Researcher: A tryptophan on a loop of our target, a head-tail adaptor protein from Micrococcales, sits between the heavy and light chains of an antibody Fv.

The target sequence: MAGEIVVRLRDVATGVDPYGNPVETTTETAIPGAFFAPEQASRESTEVGRESVTIKPSLYFPKSWPDITARDRVRVRGREYAVDGEPADWRSPWGSSLGGLVVTLQRVEG

The starting Fv: VH: EVQLVESGGGLVQPGGSLRLSCAASGFTYDLYGESWVRQAPGKGLEWVSLIEVDGSTTYADSVKGRFIISRDNSKNTLYLQMNSLRAEDTAVYYCARLDILEDRLVWGQGTTVTVSS VL: DIQLTQSPSFLSASVGDRVTITCRASQGIGDYLAWYQQKPGKAPKLLIYGASNLASGVPSRFSGSGSGTEFKLTISSLQPEDFATYYCQQVDSGDKLTFGQGTRLEIK

Predicted starting complex, target first:
Amino acid sequence: MAGEIVVRLRDVATGVDPYGNPVETTTETAIPGAFFAPEQASRESTEVGRESVTIKPSLYFPKSWPDITARDRVRVRGREYAVDGEPADWRSPWGSSLGGLVVTLQRVEG
Amino acid sequence: EVQLVESGGGLVQPGGSLRLSCAASGFTYDLYGESWVRQAPGKGLEWVSLIEVDGSTTYADSVKGRFIISRDNSKNTLYLQMNSLRAEDTAVYYCARLDILEDRLVWGQGTTVTVSS
Amino acid sequence: DIQLTQSPSFLSASVGDRVTITCRASQGIGDYLAWYQQKPGKAPKLLIYGASNLASGVPSRFSGSGSGTEFKLTISSLQPEDFATYYCQQVDSGDKLTFGQGTRLEIK
Repeated sequence: MAGEIVVRLRDVATGVDPYGNPVETTTETAIPGAFFAPEQASRESTEVGRESVTIKPSLYFPKSWPDITARDRVRVRGREYAVDGEPADWRSPWGSSLGGLVVTLQRVEG
Repeated sequence: EVQLVESGGGLVQPGGSLRLSCAASGFTYDLYGESWVRQAPGKGLEWVSLIEVDGSTTYADSVKGRFIISRDNSKNTLYLQMNSLRAEDTAVYYCARLDILEDRLVWGQGTTVTVSS
Repeated sequence: DIQLTQSPSFLSASVGDRVTITCRASQGIGDYLAWYQQKPGKAPKLLIYGASNLASGVPSRFSGSGSGTEFKLTISSLQPEDFATYYCQQVDSGDKLTFGQGTRLEIK
């Protein structure tokens, strides 16, 4: 299975305005090879008839560690998400080549 | 809850073929690696084959060229096509799934393959 | 190909004992070593990965150590449910997996 392309959104300083204040521009970088797990509802069986719990969306990049940080946002399938915490270097009992980067996401209210 | 169930084992003559299936249920995510591991009667564990999340495959030297691992994501089922079977392939065959996002390794109950004249 | 040799192959011990099982690799494998527990008639269960990381749901009496060519699994206070066969498992640079021959731990 080939992964999909996602877009990293990163704010960078590009100069100053006439008053010396920093100006930021959002850069967009295409990152290939992502495997996306969408947001899902799940039902906990701790109580009879209890409501579902929302499972956060995630990206996985097998065998690659793209430059994505906790300060970035990511567009996946046309929807923007914030990176939720530091991306994690995932380890596998079946080998380092099965490792990769796990990026937990959260919705951006907008 | 999460479950893997193997099927397709049986008695087969040397040189024959079998196809094992491993049906998965109850998993929340579709990001996983999968493996077949076998155990001959009274013997230790022997790894057979691995299929990774990106679809890449690896095989133990003892089965390479004879066995084919594959999966059908629409049926949530892992397969092992076993060709040119030999007596030394007699074993219980376990499937296993490593769920990447939950960091959890789940095993099936095993299915028995006996290769005998 | 990398061979894993476990010692001892068989161990008899009492509830409450501290036991140590050794796994030796024929060449260096960094910390890419896992330990599994298997009871008769059951599938294996992951205990330790990355030489020393305890898998989810595994009691803290289990611990792993080592790197390179020599690795150890330690059970600090043996419980009745710990009588089983234990396997180490490695993965090489070609993503081929091998298991050790196993160590059977029985009640004395």

Modeller: That is Trp94. Target residues go unprefixed, H: and L: mark the antibody's chains, and numbering is sequential along each. All structures and binding outcomes here are predictions from a modelled interface, not measurements.

Researcher: Take H:L50K with H:D54N, in CDR-H2. H:Leu50 rests against Trp94, while H:Asp54 touches Phe35 and shares a backbone hydrogen bond with Met1.

Modeller: The design ranks lower than the start, which remains the working design. No reliable pose emerges, so contacts cannot explain why.

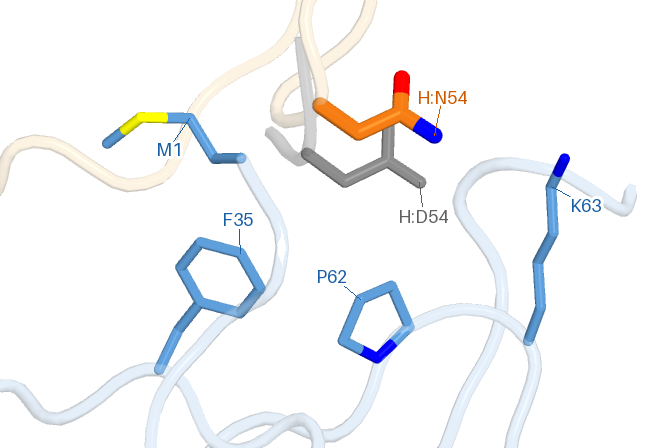
H:D54N near Met1, Phe35, Pro62 and Lys63, with the old side chain gray, the new one orange and target residues blue. Here and below, any dashes link polar atoms that lie close in one sampled model; the text counts only contacts that most of the models share.

Researcher: What about H:Y29L and H:S56T? H:Tyr29 in CDR-H1 lies against Ile55, and H:Ser56 in CDR-H2 grazes Lys63.

Modeller: Predicted affinity decreases. The leucine meets Gln40 instead, the threonine still only grazes Lys63, and H:Val53 leaves Pro62. Lost nonpolar packing may be the cost.

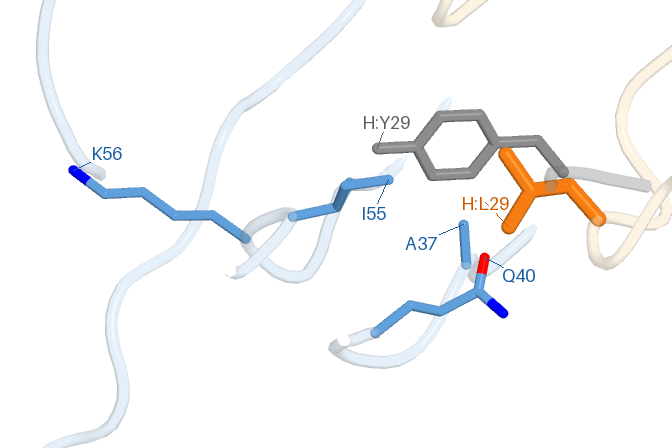
H:Y29L with Ala37, Gln40, Ile55 and Lys56.

Researcher: And H:L31R with L:Y32L? H:Leu31 covers Phe35 and Ala37, whereas L:Tyr32 in CDR-L1 has no stable partner.

Modeller: The pair is predicted to impair binding. The arginine finds no lasting contact, the new leucine skims Ser96, and the pose shifts, costing CDR-H2 contacts with Tyr60, Pro62 and Met1. A charge probably suits the nonpolar Phe35 patch poorly.

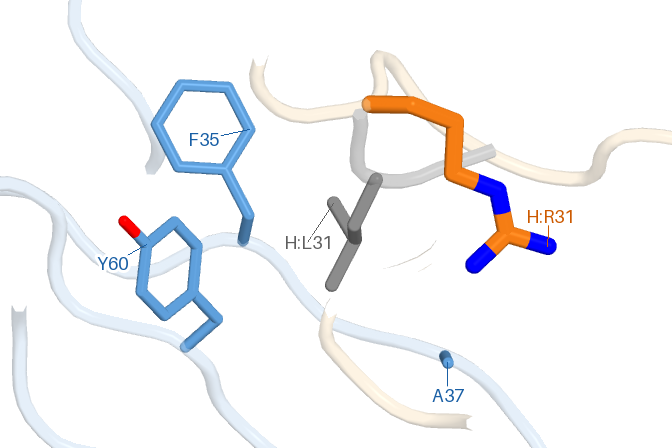
H:L31R beside Phe35, Ala37 and Tyr60.

Researcher: How do H:S56D and L:D95P fare? The serine brushes Lys63, and L:Asp95 in CDR-L3 brushes Ser97.

Modeller: Predicted affinity is higher, and this becomes the working design. H:Asp56 forms a salt bridge with Lys63, while the proline has no consistent contact. H:Asp103 gains a hydrogen bond to Trp90, though H:Val53 loses Pro62 and L:Gln89 its bond to Pro93. The charge pair may help, as may a loop stiffened by proline.

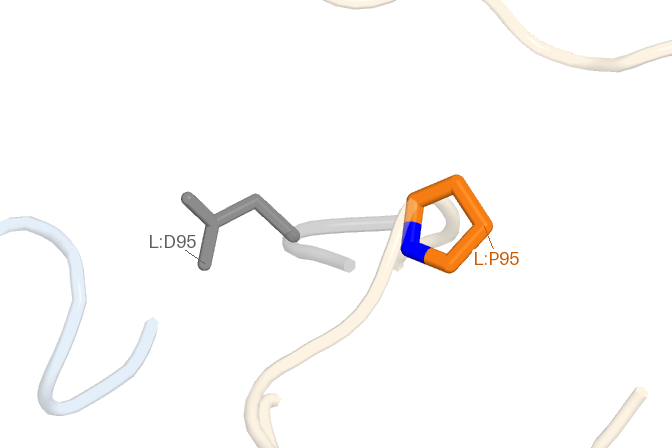
L:D95P, with the old binder laid onto the new pose and no target residue close enough to draw.

Researcher: What does H:L98F do alone? This CDR-H3 leucine nestles against Trp90, Pro93 and Trp94.

Modeller: Predicted affinity is essentially unchanged, so leucine stays. Phenylalanine touches the same residues. H:Asp54 gains Pro62, but H:Leu101 loses Val102 and H:Asp103 its bond to Trp90. Either hydrophobic side chain apparently fits.

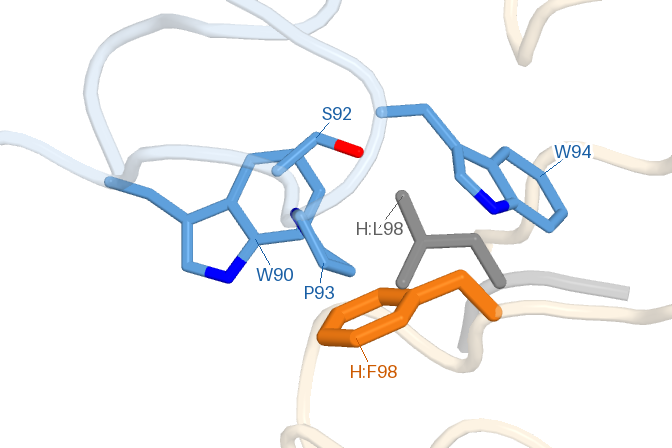
H:L98F among Trp90, Ser92, Pro93 and Trp94.

Researcher: And L:Y32D? In the working design, that tyrosine leans on Ser96.

Modeller: It is computed to be favorable and is carried forward. The aspartate makes a salt bridge with Arg91, sits against Gly95 and Ser96, and hydrogen-bonds to Ser96's side chain and backbone. Elsewhere, H:Leu98 gains Ser92, H:Asp54 gains Pro62, and L:Asp31 adds a backbone hydrogen bond with Arg91. A small acid likely matches this polar, positively charged edge better than a ring.

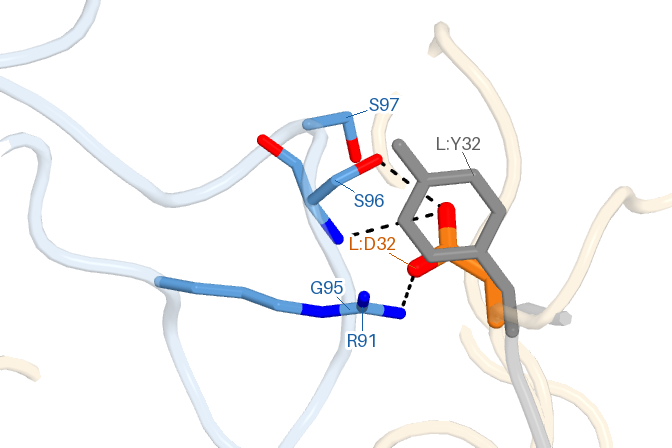
L:Y32D with Arg91, Gly95, Ser96 and Ser97.

Researcher: Consider H:E52L with L:V91A. H:Glu52 pairs with Lys63 and touches the target's Leu98, and L:Val91 lies against Trp94 and Gly95.

Modeller: Predicted affinity is far lower. Leucine reaches Lys63 but cannot form the salt bridge, alanine hardly reaches Trp94 or Gly95, and L:Gln89 loses its bond to Trp94's backbone. Lost charge pairing and looser packing could both contribute.

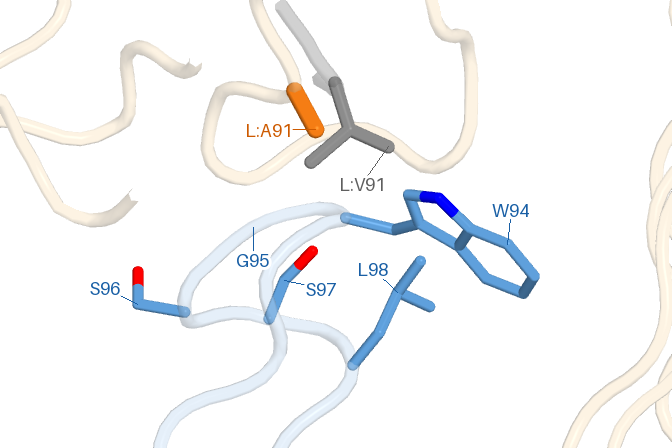
L:V91A beside the target loop from Trp94 to Leu98.

Researcher: What of H:L98H and L:Q89W? The leucine contacts Trp90, Ser92, Pro93 and Trp94, and the glutamine touches Trp94 and bonds to its backbone.

Modeller: That design ranks lower. Histidine keeps all but Ser92. The new tryptophan meets Trp94 without the hydrogen bond, and L:Tyr36 loses its own bond to Trp94. Crowding by the indole or histidine's greater polarity may be responsible.

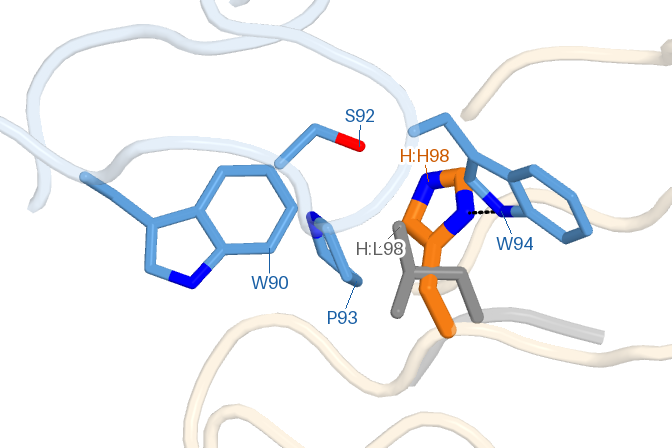
H:L98H with Trp90, Ser92, Pro93 and Trp94.

Researcher: And H:V53I with H:I100L? H:Val53 touches Phe35, Tyr60 and Pro62, and H:Ile100 spans Tyr60 and Trp90.

Modeller: Together they are computed to be unfavorable. H:Leu100 adds Val102, but H:Ile53 misses Pro62 and H:Asp103 no longer bonds to Trp90. Both mutations preserve hydrophobicity, which suggests that shape matters here.

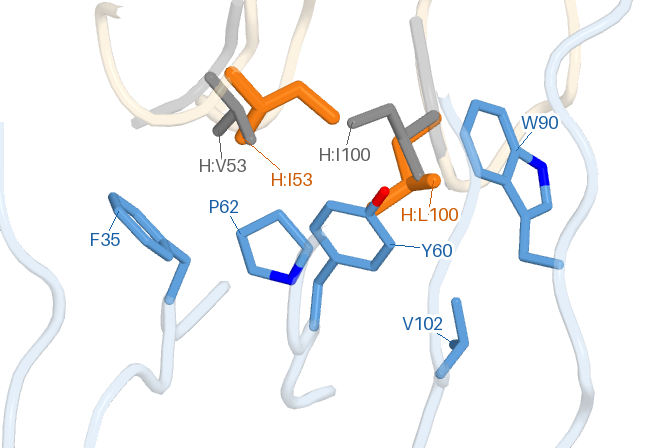
H:I100L and H:V53I with Phe35, Tyr60, Pro62, Trp90 and Val102.

Researcher: What happens with H:D54W and H:D103Y? H:Asp54 now contacts Phe35 and Pro62 and pairs with Lys63, while H:Asp103 in CDR-H3 hydrogen-bonds to Trp90.

Modeller: Predicted affinity decreases sharply. The new tryptophan rests on Met1 instead, and H:Asp56 also loses its bridge to Lys63. The tyrosine lies against Trp90 and bonds to its backbone, which presumably cannot offset the lost charge pairs and reduced packing at Ala37 and Tyr60.

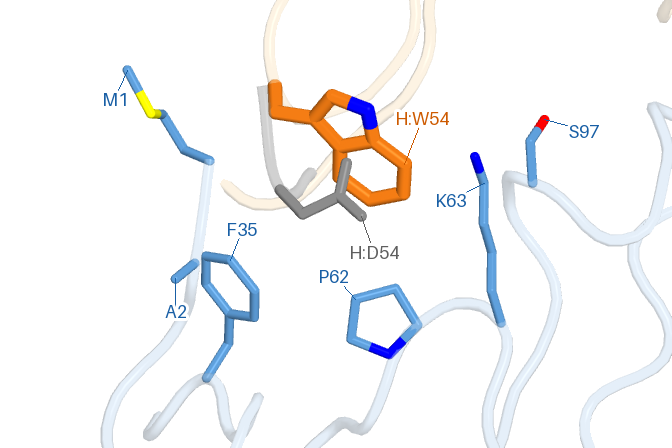
H:D54W with target residues including Met1, Phe35, Pro62 and Lys63.

Researcher: How about H:S35Y and H:E52D? H:Ser35 in CDR-H1 abuts Trp94, and H:Glu52 engages the target's Lys63 and Leu98.

Modeller: The design ranks far lower. Tyrosine still touches Trp94 and aspartate keeps the salt bridge, but neither H:Asp52 nor H:Leu50 holds the target's Leu98. The ring may be too bulky beside Trp94, the acid too short, or both.

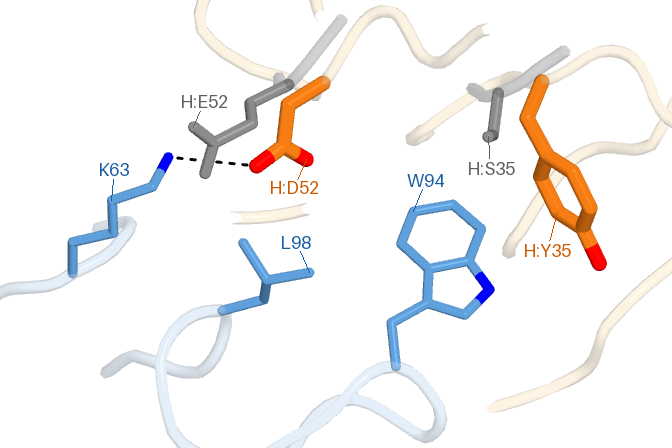
H:E52D and H:S35Y with the target's Lys63, Trp94 and Leu98.

Researcher: And L:K96R? This CDR-L3 lysine has no persistent contact with the target.

Modeller: It ranks about level and is not kept. Arginine finds no partner either, and H:Asp54 slips off Pro62. Exchanging positive residues outside the contact surface seems to matter little.

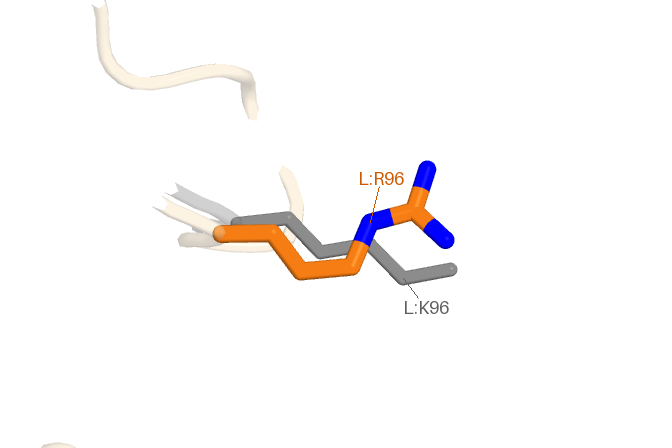
L:K96R, with no target residue near enough to show.

Researcher: Take H:L31K with H:S35E. The leucine sits on Phe35 and Ala37, the serine on Trp94.

Modeller: They are predicted to impair binding greatly. Lysine keeps the leucine's partners and glutamate adds a hydrogen bond to Trp94, yet contacts with Ile55, Ser58 and Ser92 drop away elsewhere. Taking charges out of water to face nonpolar surfaces probably costs more than that bond returns.

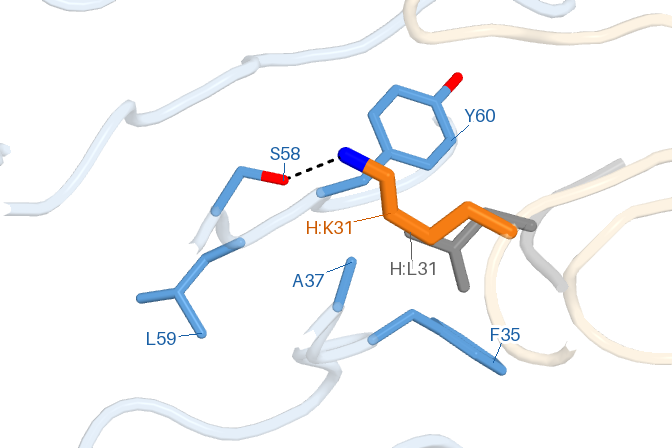
H:L31K near Phe35, Ala37, Ser58 and Tyr60.

Researcher: What about L:V91T and L:P95G? The valine touches Trp94 and Gly95, and the proline now meets the target's Leu98.

Modeller: Predicted affinity is about the same, so the working design stands. Threonine bonds to Trp94's backbone and contacts the target's Leu98, which glycine scarcely reaches. The new contacts may balance the old.

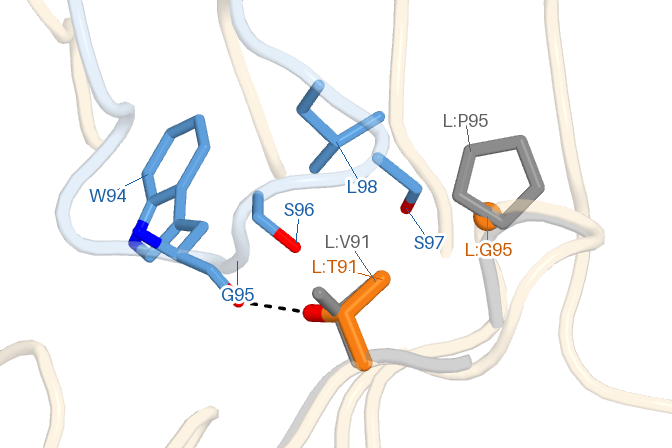
L:V91T and L:P95G along the target loop from Trp94 to Leu98.

Researcher: And H:D103N with L:D92I? H:Asp103 bonds to Trp90, and L:Asp92 has a backbone hydrogen bond with Ser97.

Modeller: Predicted affinity is lower. Asparagine retains the bond and lies against Trp90, and H:Ile100 gains a backbone bond there. The new isoleucine only skims Ser97, however, and contacts with the target's Arg91, Ser92 and Leu98 are lost elsewhere. A looser hold on that loop is a plausible cause.

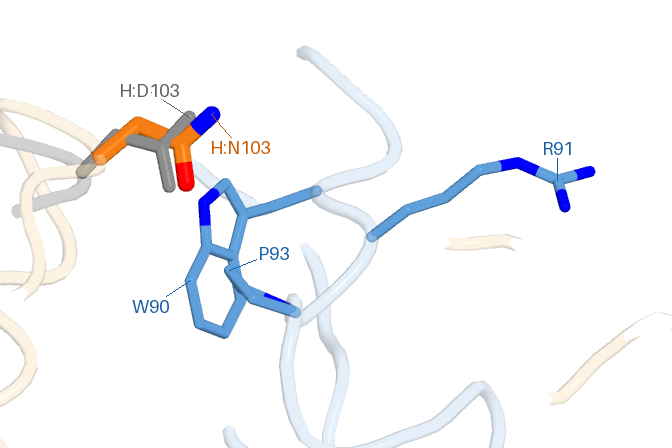
H:D103N beside Trp90, Arg91 and Pro93.

Researcher: How do H:Y29F and H:L50R compare? The tyrosine touches Ala37 and Ile55, the leucine the target's Trp94 and Leu98.

Modeller: They are computed to be strongly unfavorable. Phenylalanine trades Ile55 for Pro38 and Gln40. Arginine keeps the leucine's partners and bonds to Trp94's backbone. Burying its charge may be costly, consistent with the earlier lysine design, but both replacements of H:Tyr29 also abandon Ile55.

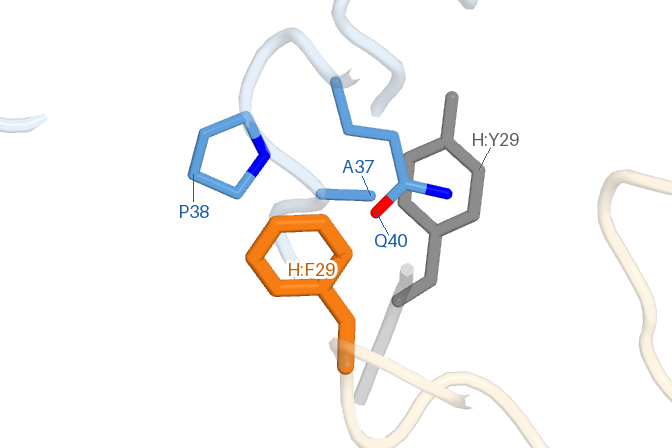
H:Y29F near Ala37, Pro38 and Gln40, with the old binder laid onto the new pose.

Researcher: Consider H:L105V with L:D32Y. H:Leu105 in CDR-H3 borders Trp94, and L:Asp32 engages Arg91, Gly95 and Ser96.

Modeller: This ranks lower. Valine still reaches Trp94, while tyrosine rests on Arg91 and Ser96 without the salt bridge or hydrogen bonds. Given the result for L:Y32D alone, the reversal likely accounts for at least part of the drop.

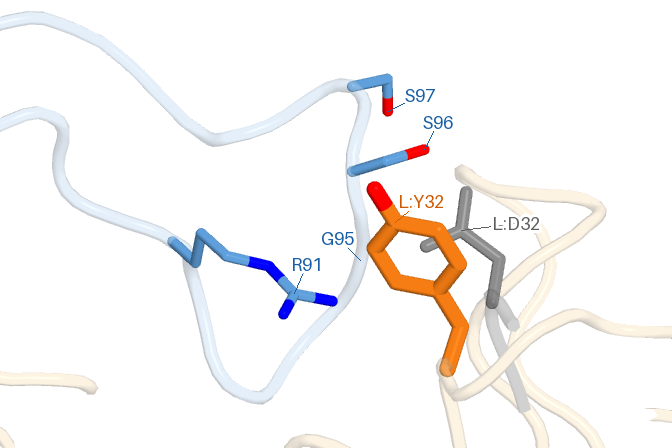
L:D32Y with Arg91, Gly95, Ser96 and Ser97.

Researcher: What about H:G33Y and L:S93E? H:Gly33 in CDR-H1 just brushes Trp94, as L:Ser93 in CDR-L3 does Ser97.

Modeller: Predicted affinity increases, and both mutations are kept. The tyrosine hydrogen-bonds to Tyr60 and fits against the target's Tyr60, Trp90, Trp94 and Leu98, while the glutamate has no settled partner. H:Thr28 gains Ile55 and H:Ala96 gains Trp94, although H:Asp54 and H:Asp56 lose their bridges to Lys63. The ring plausibly fills a gap among the aromatics, but no design separates the two mutations.

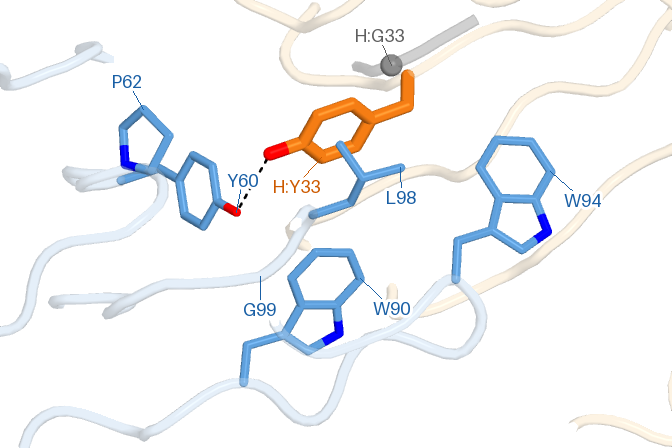
H:G33Y among the target's Tyr60, Trp90, Trp94 and Leu98.

Researcher: Which design is best overall?

Modeller: That one, carrying H:G33Y, H:S56D, L:Y32D, L:S93E and L:D95P. It ranks far higher than the start, and its interface is confidently predicted.

Its sequence: VH: EVQLVESGGGLVQPGGSLRLSCAASGFTYDLYYESWVRQAPGKGLEWVSLIEVDGDTTYADSVKGRFIISRDNSKNTLYLQMNSLRAEDTAVYYCARLDILEDRLVWGQGTTVTVSS VL: DIQLTQSPSFLSASVGDRVTITCRASQGIGDDLAWYQQKPGKAPKLLIYGASNLASGVPSRFSGSGSGTEFKLTISSLQPEDFATYYCQQVDEGPKLTFGQGTRLEIK

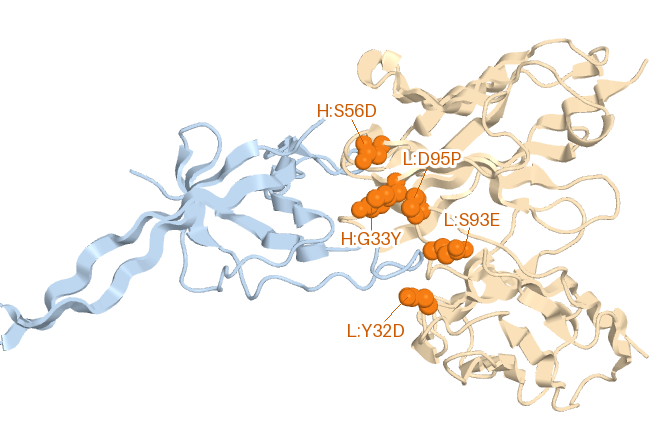
The whole final complex, with the target pale blue, the binder pale orange and side chains that differ from the start as orange spheres.

Researcher: So what does this target want from a binder?

Modeller: The predictions favor an uncharged pocket around Trp94, lined by hydrophobic H:Leu50, H:Leu98, H:Leu105, L:Val91 and L:Leu97, with a small H:Ser35 and a hydrogen bond from L:Tyr36. Beside it, they favor aromatic H:Tyr33 reaching Tyr60 and Trp90, and H:Asp103 bonding to Trp90. The target's strands suit packing by H:Tyr29, H:Leu31, H:Val53 and H:Ile100.

At the rim they favor acids, with H:Glu52 facing Lys63 and L:Asp32 near Arg91. L:Y32D is the only gain traced to a single mutation, though its contacts are not among those of the final model.

Most mutations come paired, so the cautions are inferences. The predictions favor avoiding charges at H:31, H:35 and H:50, bulky rings at H:35, H:54 and L:89, and any shortening or neutralizing of H:Glu52.